Engineer: The site mixes acidic side chains with exposed tyrosines and arginines, across strands, a loop and a helix. How does an antibody make that surface a better partner than water? The target is a DUF3006 domain-containing protein from Selenomonadaceae.

Target sequence: MISAYIDRYEGNLAVLLLGEEMKKVNFPREFLPEDVDEGDYIKIDIALDKEANDAAEQEALELLRD

Starting antibody Fv: VH: EVQLVQSGAEVKKPGESLRISCKGSGYTFTDYSITWVRQMPGKGLEWMGRINPSKSRTNYSPSFQGHVTISADKSISTAYLQWSSLKASDTAMYYCARRGDMASGGGSYWGQGTLVTVSS VL: DIQMTQSPSSLSASVGDRVTITCRASQSNDLHFNWYQQKPGKAPKLLIYAASKLQSGVPSRFSGSGSGTDFTLTISSLQPEDFATYYCQQRDSSRTYTFGQGTKVEIK

Analyst: Every structure here, and every gain, loss or neutral result, is a computational estimate rather than a measurement. HC and LC mark the antibody's heavy and light chains, each numbered sequentially. The template is the best design so far, initially the starting Fv, which has no reliable pose.

Engineer: In the first trial, does arginine in place of HC Tyr32 weaken the hold on the target?

Analyst: No, the predicted hold becomes firmer, and this becomes the template. In CDR-H1, HC Arg32 hydrogen-bonds to the target's Tyr9 backbone and lies against its Arg8, despite their like charges. A cation plausibly suits this acidic surface, though there is no dependable earlier pose for comparison.

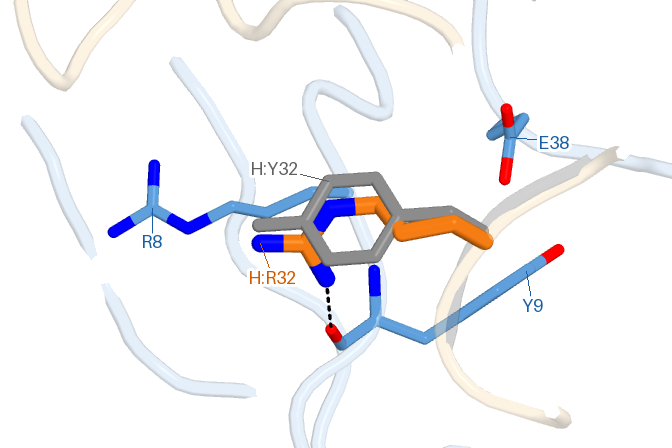
Arginine in place of HC Tyr32 near target Arg8, Tyr9 and Glu38, with the old side chain gray, the new orange and target residues blue. These views use one predicted model apiece and draw its polar contacts as dashes; only those that persist from model to model count as bonds in the text.

Engineer: I only have budget for improvements. Do serine in place of HC Asp31 and asparagine in place of HC Lys55 qualify together?

Analyst: They don't; predicted binding is about flat, so the template stays. HC Asp31 rests on target Tyr9 and Glu10 and bonds to the Gly11 backbone, while HC Lys55, in CDR-H2, bonds to the target's Glu34 and Val36 backbone. Both shorter replacements only graze the surface. HC Arg32 loses its hydrogen bond, but HC Arg57 settles against target Asp37, perhaps compensating.

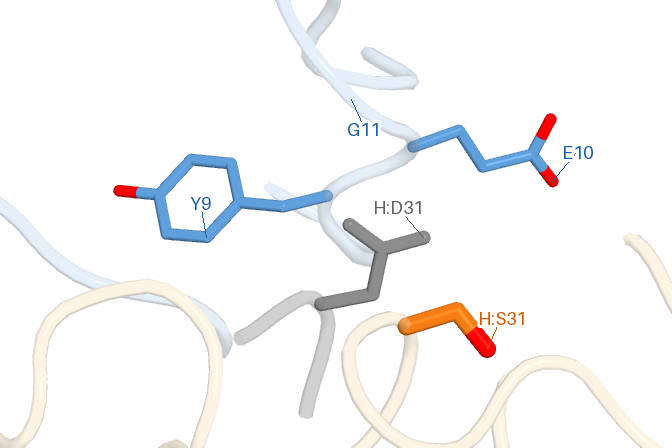
Serine in place of HC Asp31, with target Tyr9, Glu10 and Gly11.

Engineer: Before I order tryptophan in place of HC Asp31 with glycine in place of HC Met102, does the pair hurt binding?

Analyst: No, it helps greatly in the prediction and becomes the template. HC Trp31 lays its broad ring against target Arg8 and Glu10, giving up aspartate's backbone bond. In CDR-H3, glycine surrenders methionine's packing on target Tyr5 and Leu17 and its backbone bond to Asp7. HC Arg32 trades its Arg8 and Tyr9 contacts for a salt bridge and backbone bond with Asp7, while HC Ser54 loses a bond to target Arg29. This trial cannot divide the credit between the substitutions.

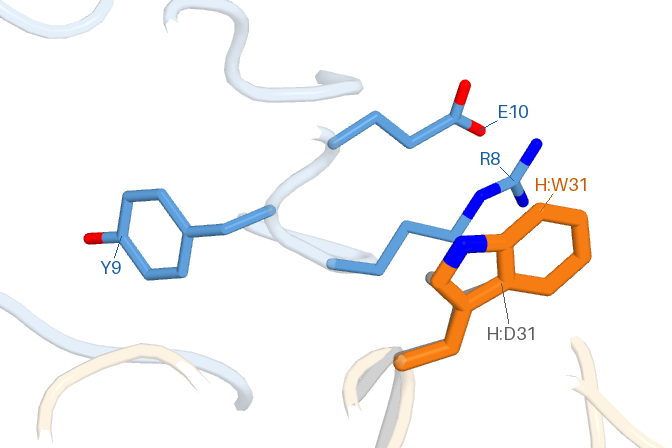
Tryptophan in place of HC Asp31 by target Arg8, Tyr9 and Glu10, with the old binder overlaid on the new pose.

Engineer: Does asparagine in place of HC Lys55, alone this time, loosen the hold?

Analyst: No, the modelled hold is firmer, and the template takes this substitution. Lysine lies on target Tyr9 and bonds to the Val36 backbone; asparagine instead hydrogen-bonds to Asp37, which loses its salt bridge to HC Arg57. The short amide may fit this loop well here, although the earlier pairing with HC Ser31 shows no benefit.

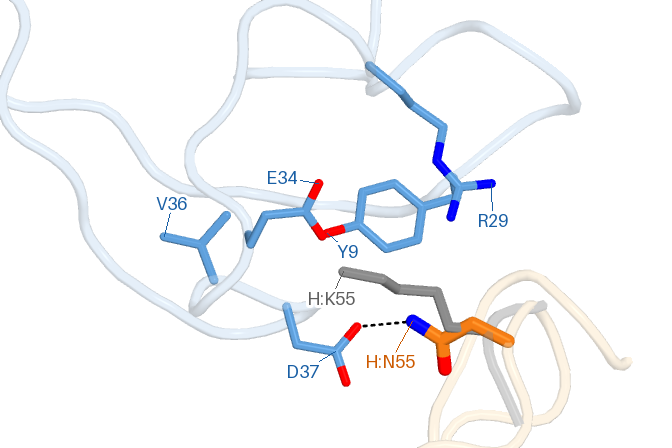
Asparagine in place of HC Lys55, with target Tyr9, Arg29, Glu34, Val36 and Asp37.

Engineer: Does glutamate in place of HC Arg99 earn a share of the budget?

Analyst: It doesn't; predicted binding falls steeply. This CDR-H3 arginine forms salt bridges with target Asp7 and Glu38, bonds to the Asp7 backbone, and both packs and hydrogen-bonds with Tyr5. Glutamate loses all that and puts negative charge beside Glu38, which probably explains why the antibody adopts a different pose.

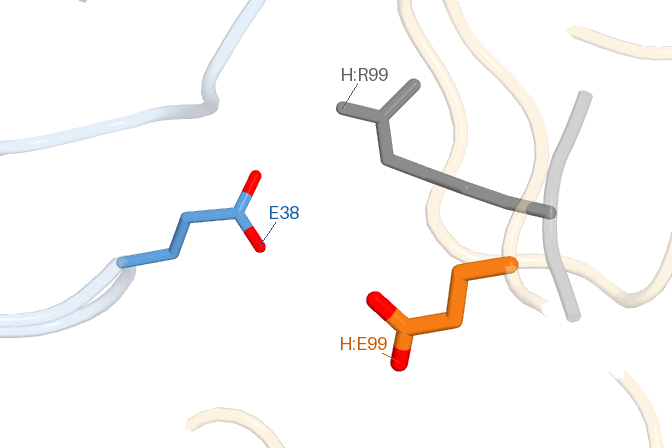
Glutamate in place of HC Arg99 near target Glu38, with the old binder overlaid on the new pose.

Engineer: Before tyrosine in place of LC Arg95 goes on the order sheet, does it hurt?

Analyst: Yes, computed binding suffers badly. The CDR-L3 arginine bonds to the target's Asp35 backbone, lies on Asp37 and makes a salt bridge with Asp40. Tyrosine still touches and hydrogen-bonds with Asp37 and Asp40, but is neutral. This acidic stretch appears to need the charge itself.

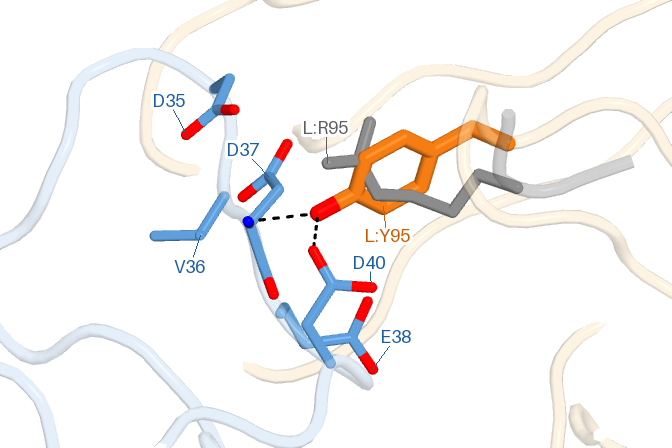
Tyrosine in place of LC Arg95, with target Asp35, Val36, Asp37, Glu38 and Asp40.

Engineer: Does aspartate in place of HC Trp31 reduce the hold?

Analyst: Yes, the predicted hold is reduced. Aspartate keeps contact with target Arg8 and adds a salt bridge to it, but replaces the ring's packing on Glu10 with a like charge nearby. The ion pair seemingly cannot make up for that. This reversal supports tryptophan contributing to the earlier paired gain.

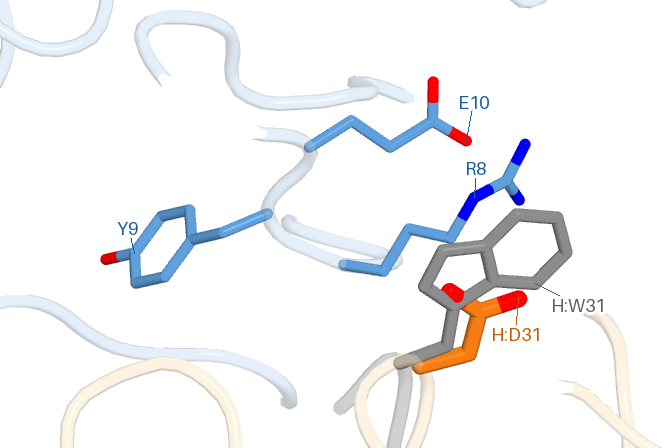
Aspartate in place of HC Trp31, with target Arg8, Tyr9 and Glu10.

Engineer: Does methionine in place of HC Ser104 qualify as an improvement?

Analyst: It doesn't; expected binding drops sharply. The CDR-H3 serine only brushes target Tyr5, whereas methionine packs against Tyr41. That looks chemically reasonable, so the contacts leave the loss unexplained.

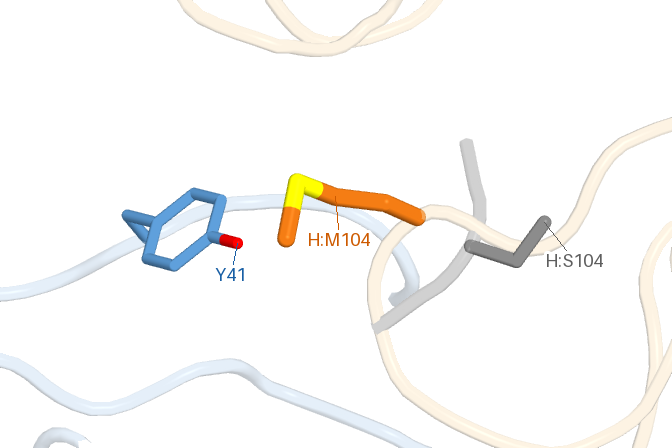
Methionine in place of HC Ser104, with target Tyr41.

Engineer: If I order asparagine in place of HC Trp31, does binding suffer?

Analyst: Yes, it is predicted to suffer. Asparagine touches target Arg8 but loses the packing on Glu10. Since a neutral residue also falls short, repulsion is unlikely to be aspartate's whole problem. The ring's ability to cover both target side chains probably matters.

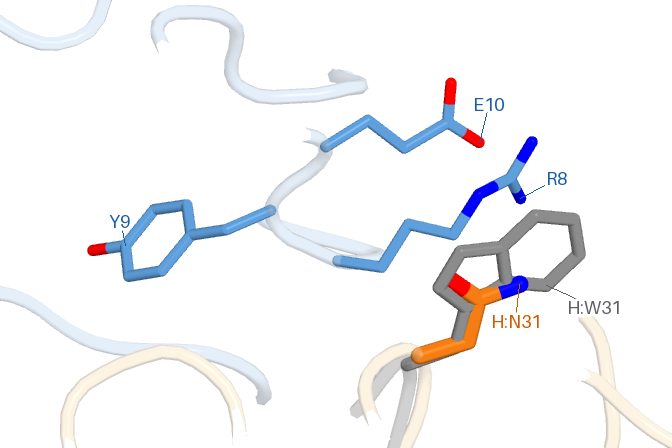
Asparagine in place of HC Trp31, with target Arg8, Tyr9 and Glu10.

Engineer: Do asparagine in place of LC Leu31 and phenylalanine in place of LC Arg95 together weaken the hold?

Analyst: Yes, the modelled hold is far weaker. The CDR-L1 leucine's packing on target Tyr41 disappears, as do the arginine's links to the acidic stretch; neither replacement keeps a steady contact. The pose shifts, and CDR-H2 loses contacts with target Asp37 and Glu34. Losing the cation again fits the result, but the leucine's share is unknown.

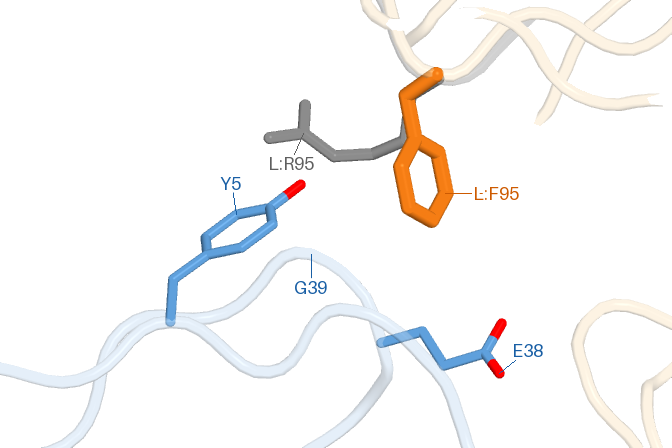
Phenylalanine in place of LC Arg95, with target Tyr5, Glu38 and Gly39 and the old binder overlaid on the new pose.

Engineer: Is isoleucine in place of HC Gly105 worth funding?

Analyst: No; computed binding is roughly flat, and the template stands. Glycine skims target Tyr5, and isoleucine finds no lasting contact, so its bulk apparently goes unused. Neighboring HC Ser104 gains hydrogen bonds to target Tyr5 and Tyr41 without a net benefit.

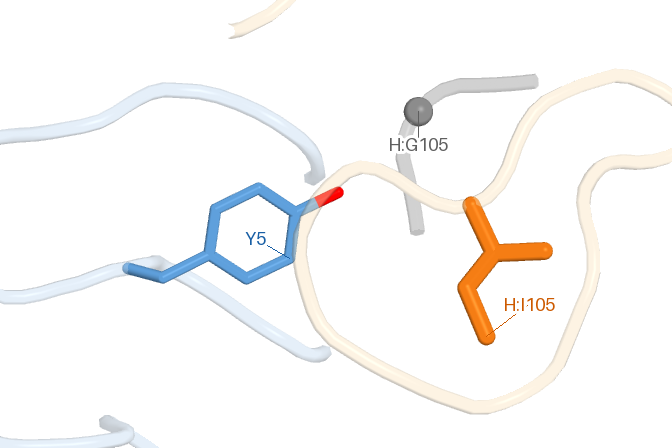
Isoleucine in place of HC Gly105, with target Tyr5.

Engineer: Before I order threonine in place of both HC Ser33 and HC Arg99, does that hurt?

Analyst: Yes, predicted binding suffers severely, and no trustworthy pose remains. In the template, HC Ser33 holds target Glu38 through backbone and side-chain hydrogen bonds, while HC Arg99 ties together Tyr5, Asp7 and Glu38. Threonine lacks arginine's reach and charge, a likely cause, though the serine substitution may contribute.

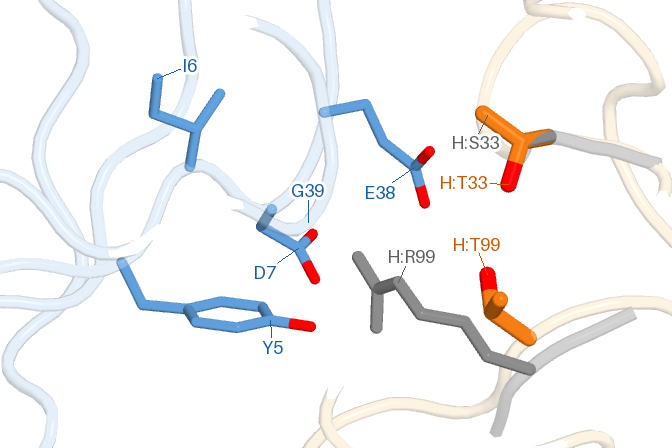
Threonine in place of HC Arg99 and HC Ser33, overlaid on the earlier pose, with target Tyr5, Ile6, Asp7, Glu38 and Gly39.

Engineer: Does aspartate in place of HC Ser54 loosen the hold?

Analyst: No, the predicted hold is essentially unaffected, so serine stays. Both residues rest on target Tyr9. Aspartate adds a salt bridge to Arg29 in the target's helix, and HC Arg57 regains one with Asp37. The cost of pulling charges out of water may offset these pairings.

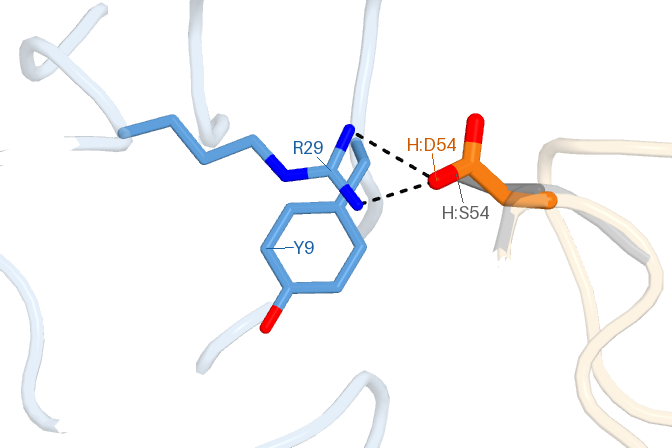
Aspartate in place of HC Ser54, with target Tyr9 and Arg29.

Engineer: Do arginine in place of HC Ser54 and alanine in place of HC Gly105 make the budget together?

Analyst: They don't; expected binding goes far down. Arginine keeps the contact with target Tyr9 and bonds to the Gly11 backbone, but brings positive charge near Arg29. Alanine, like glycine, hardly reaches target Tyr5, and HC Ser104 gains a bond to Tyr41. With isoleucine tolerated at HC position 105, repulsion is the likelier cause, though it isn't isolated.

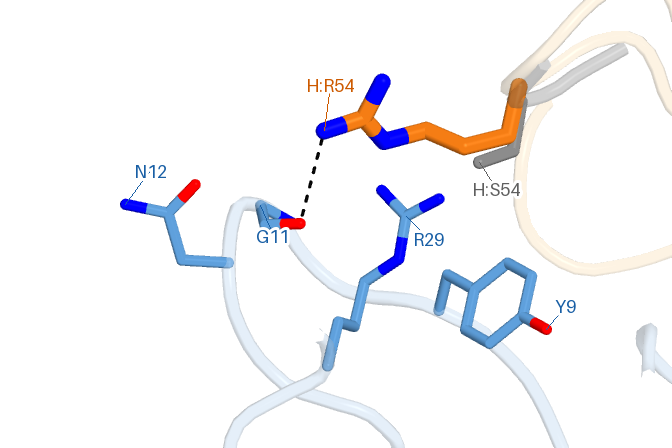
Arginine in place of HC Ser54, with target Tyr9, Gly11, Asn12 and Arg29.

Engineer: Would ordering aspartate in place of HC Trp31 with asparagine in place of HC Gly102 hurt binding?

Analyst: Yes, modelled binding suffers. Aspartate again exchanges the ring's packing for a salt bridge to target Arg8 and a like charge near Glu10. Glycine grazes target Tyr5, Asp7 and Leu17; asparagine grazes only Tyr5. Aspartate alone gives a similar decline, so asparagine's effect is unclear.

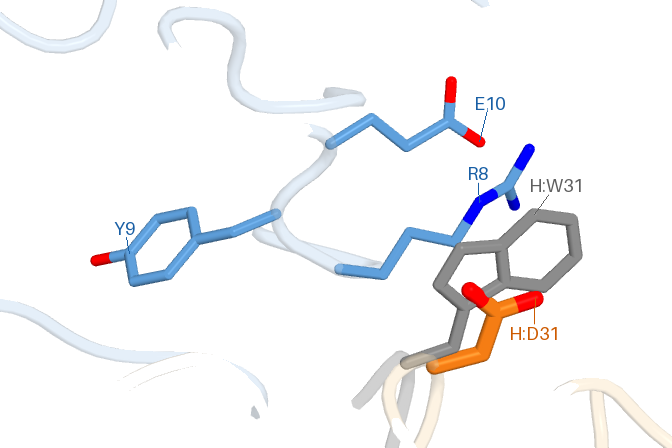
Aspartate in place of HC Trp31, with target Arg8, Tyr9 and Glu10.

Engineer: Which design comes out best overall?

Analyst: The template carrying HC Trp31, Arg32, Asn55 and Gly102. Its predicted binding is far better than the start's, with moderate confidence in the interface.

Final sequences: VH: EVQLVQSGAEVKKPGESLRISCKGSGYTFTWRSITWVRQMPGKGLEWMGRINPSNSRTNYSPSFQGHVTISADKSISTAYLQWSSLKASDTAMYYCARRGDGASGGGSYWGQGTLVTVSS VL: DIQMTQSPSSLSASVGDRVTITCRASQSNDLHFNWYQQKPGKAPKLLIYAASKLQSGVPSRFSGSGSGTDFTLTISSLQPEDFATYYCQQRDSSRTYTFGQGTKVEIK

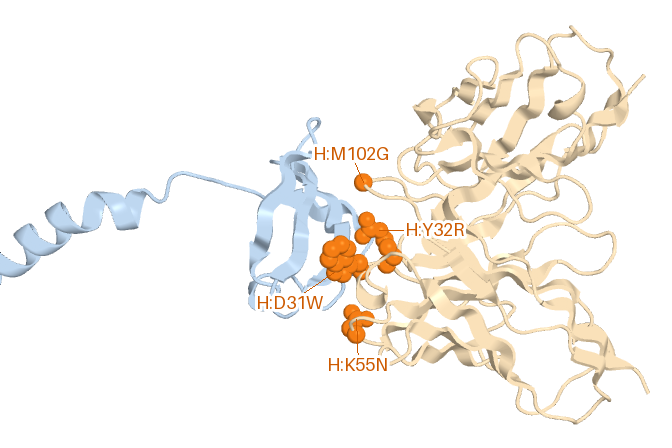
The final complex, with the target pale blue, the binder pale orange and side chains that differ from the start as orange spheres.

Engineer: What does this target want from a binder?

Analyst: The predictions favor arginines aimed at its carboxylates, especially HC Arg99 at target Asp7 and Glu38, and LC Arg95 at Asp40. HC Arg32, HC Arg50 and LC Arg91 add salt bridges, though the latter two are never varied. Short polar side chains supply hydrogen bonds: HC Ser33 to target Glu38, and HC Asn52 and Asn55 to Asp37. A broad ring at HC position 31 covers target Arg8 and Glu10, while HC Ala103 packs against target Tyr5 and Met22, and LC Leu31 and His32 against Tyr41.

The predictions argue against removing the cation at HC position 99 or LC position 95, small polar residues at HC position 31, methionine at HC position 104 and, less certainly, positive charge facing target Arg29. They favor matching charge locally, and an extra contact alone does not promise a gain.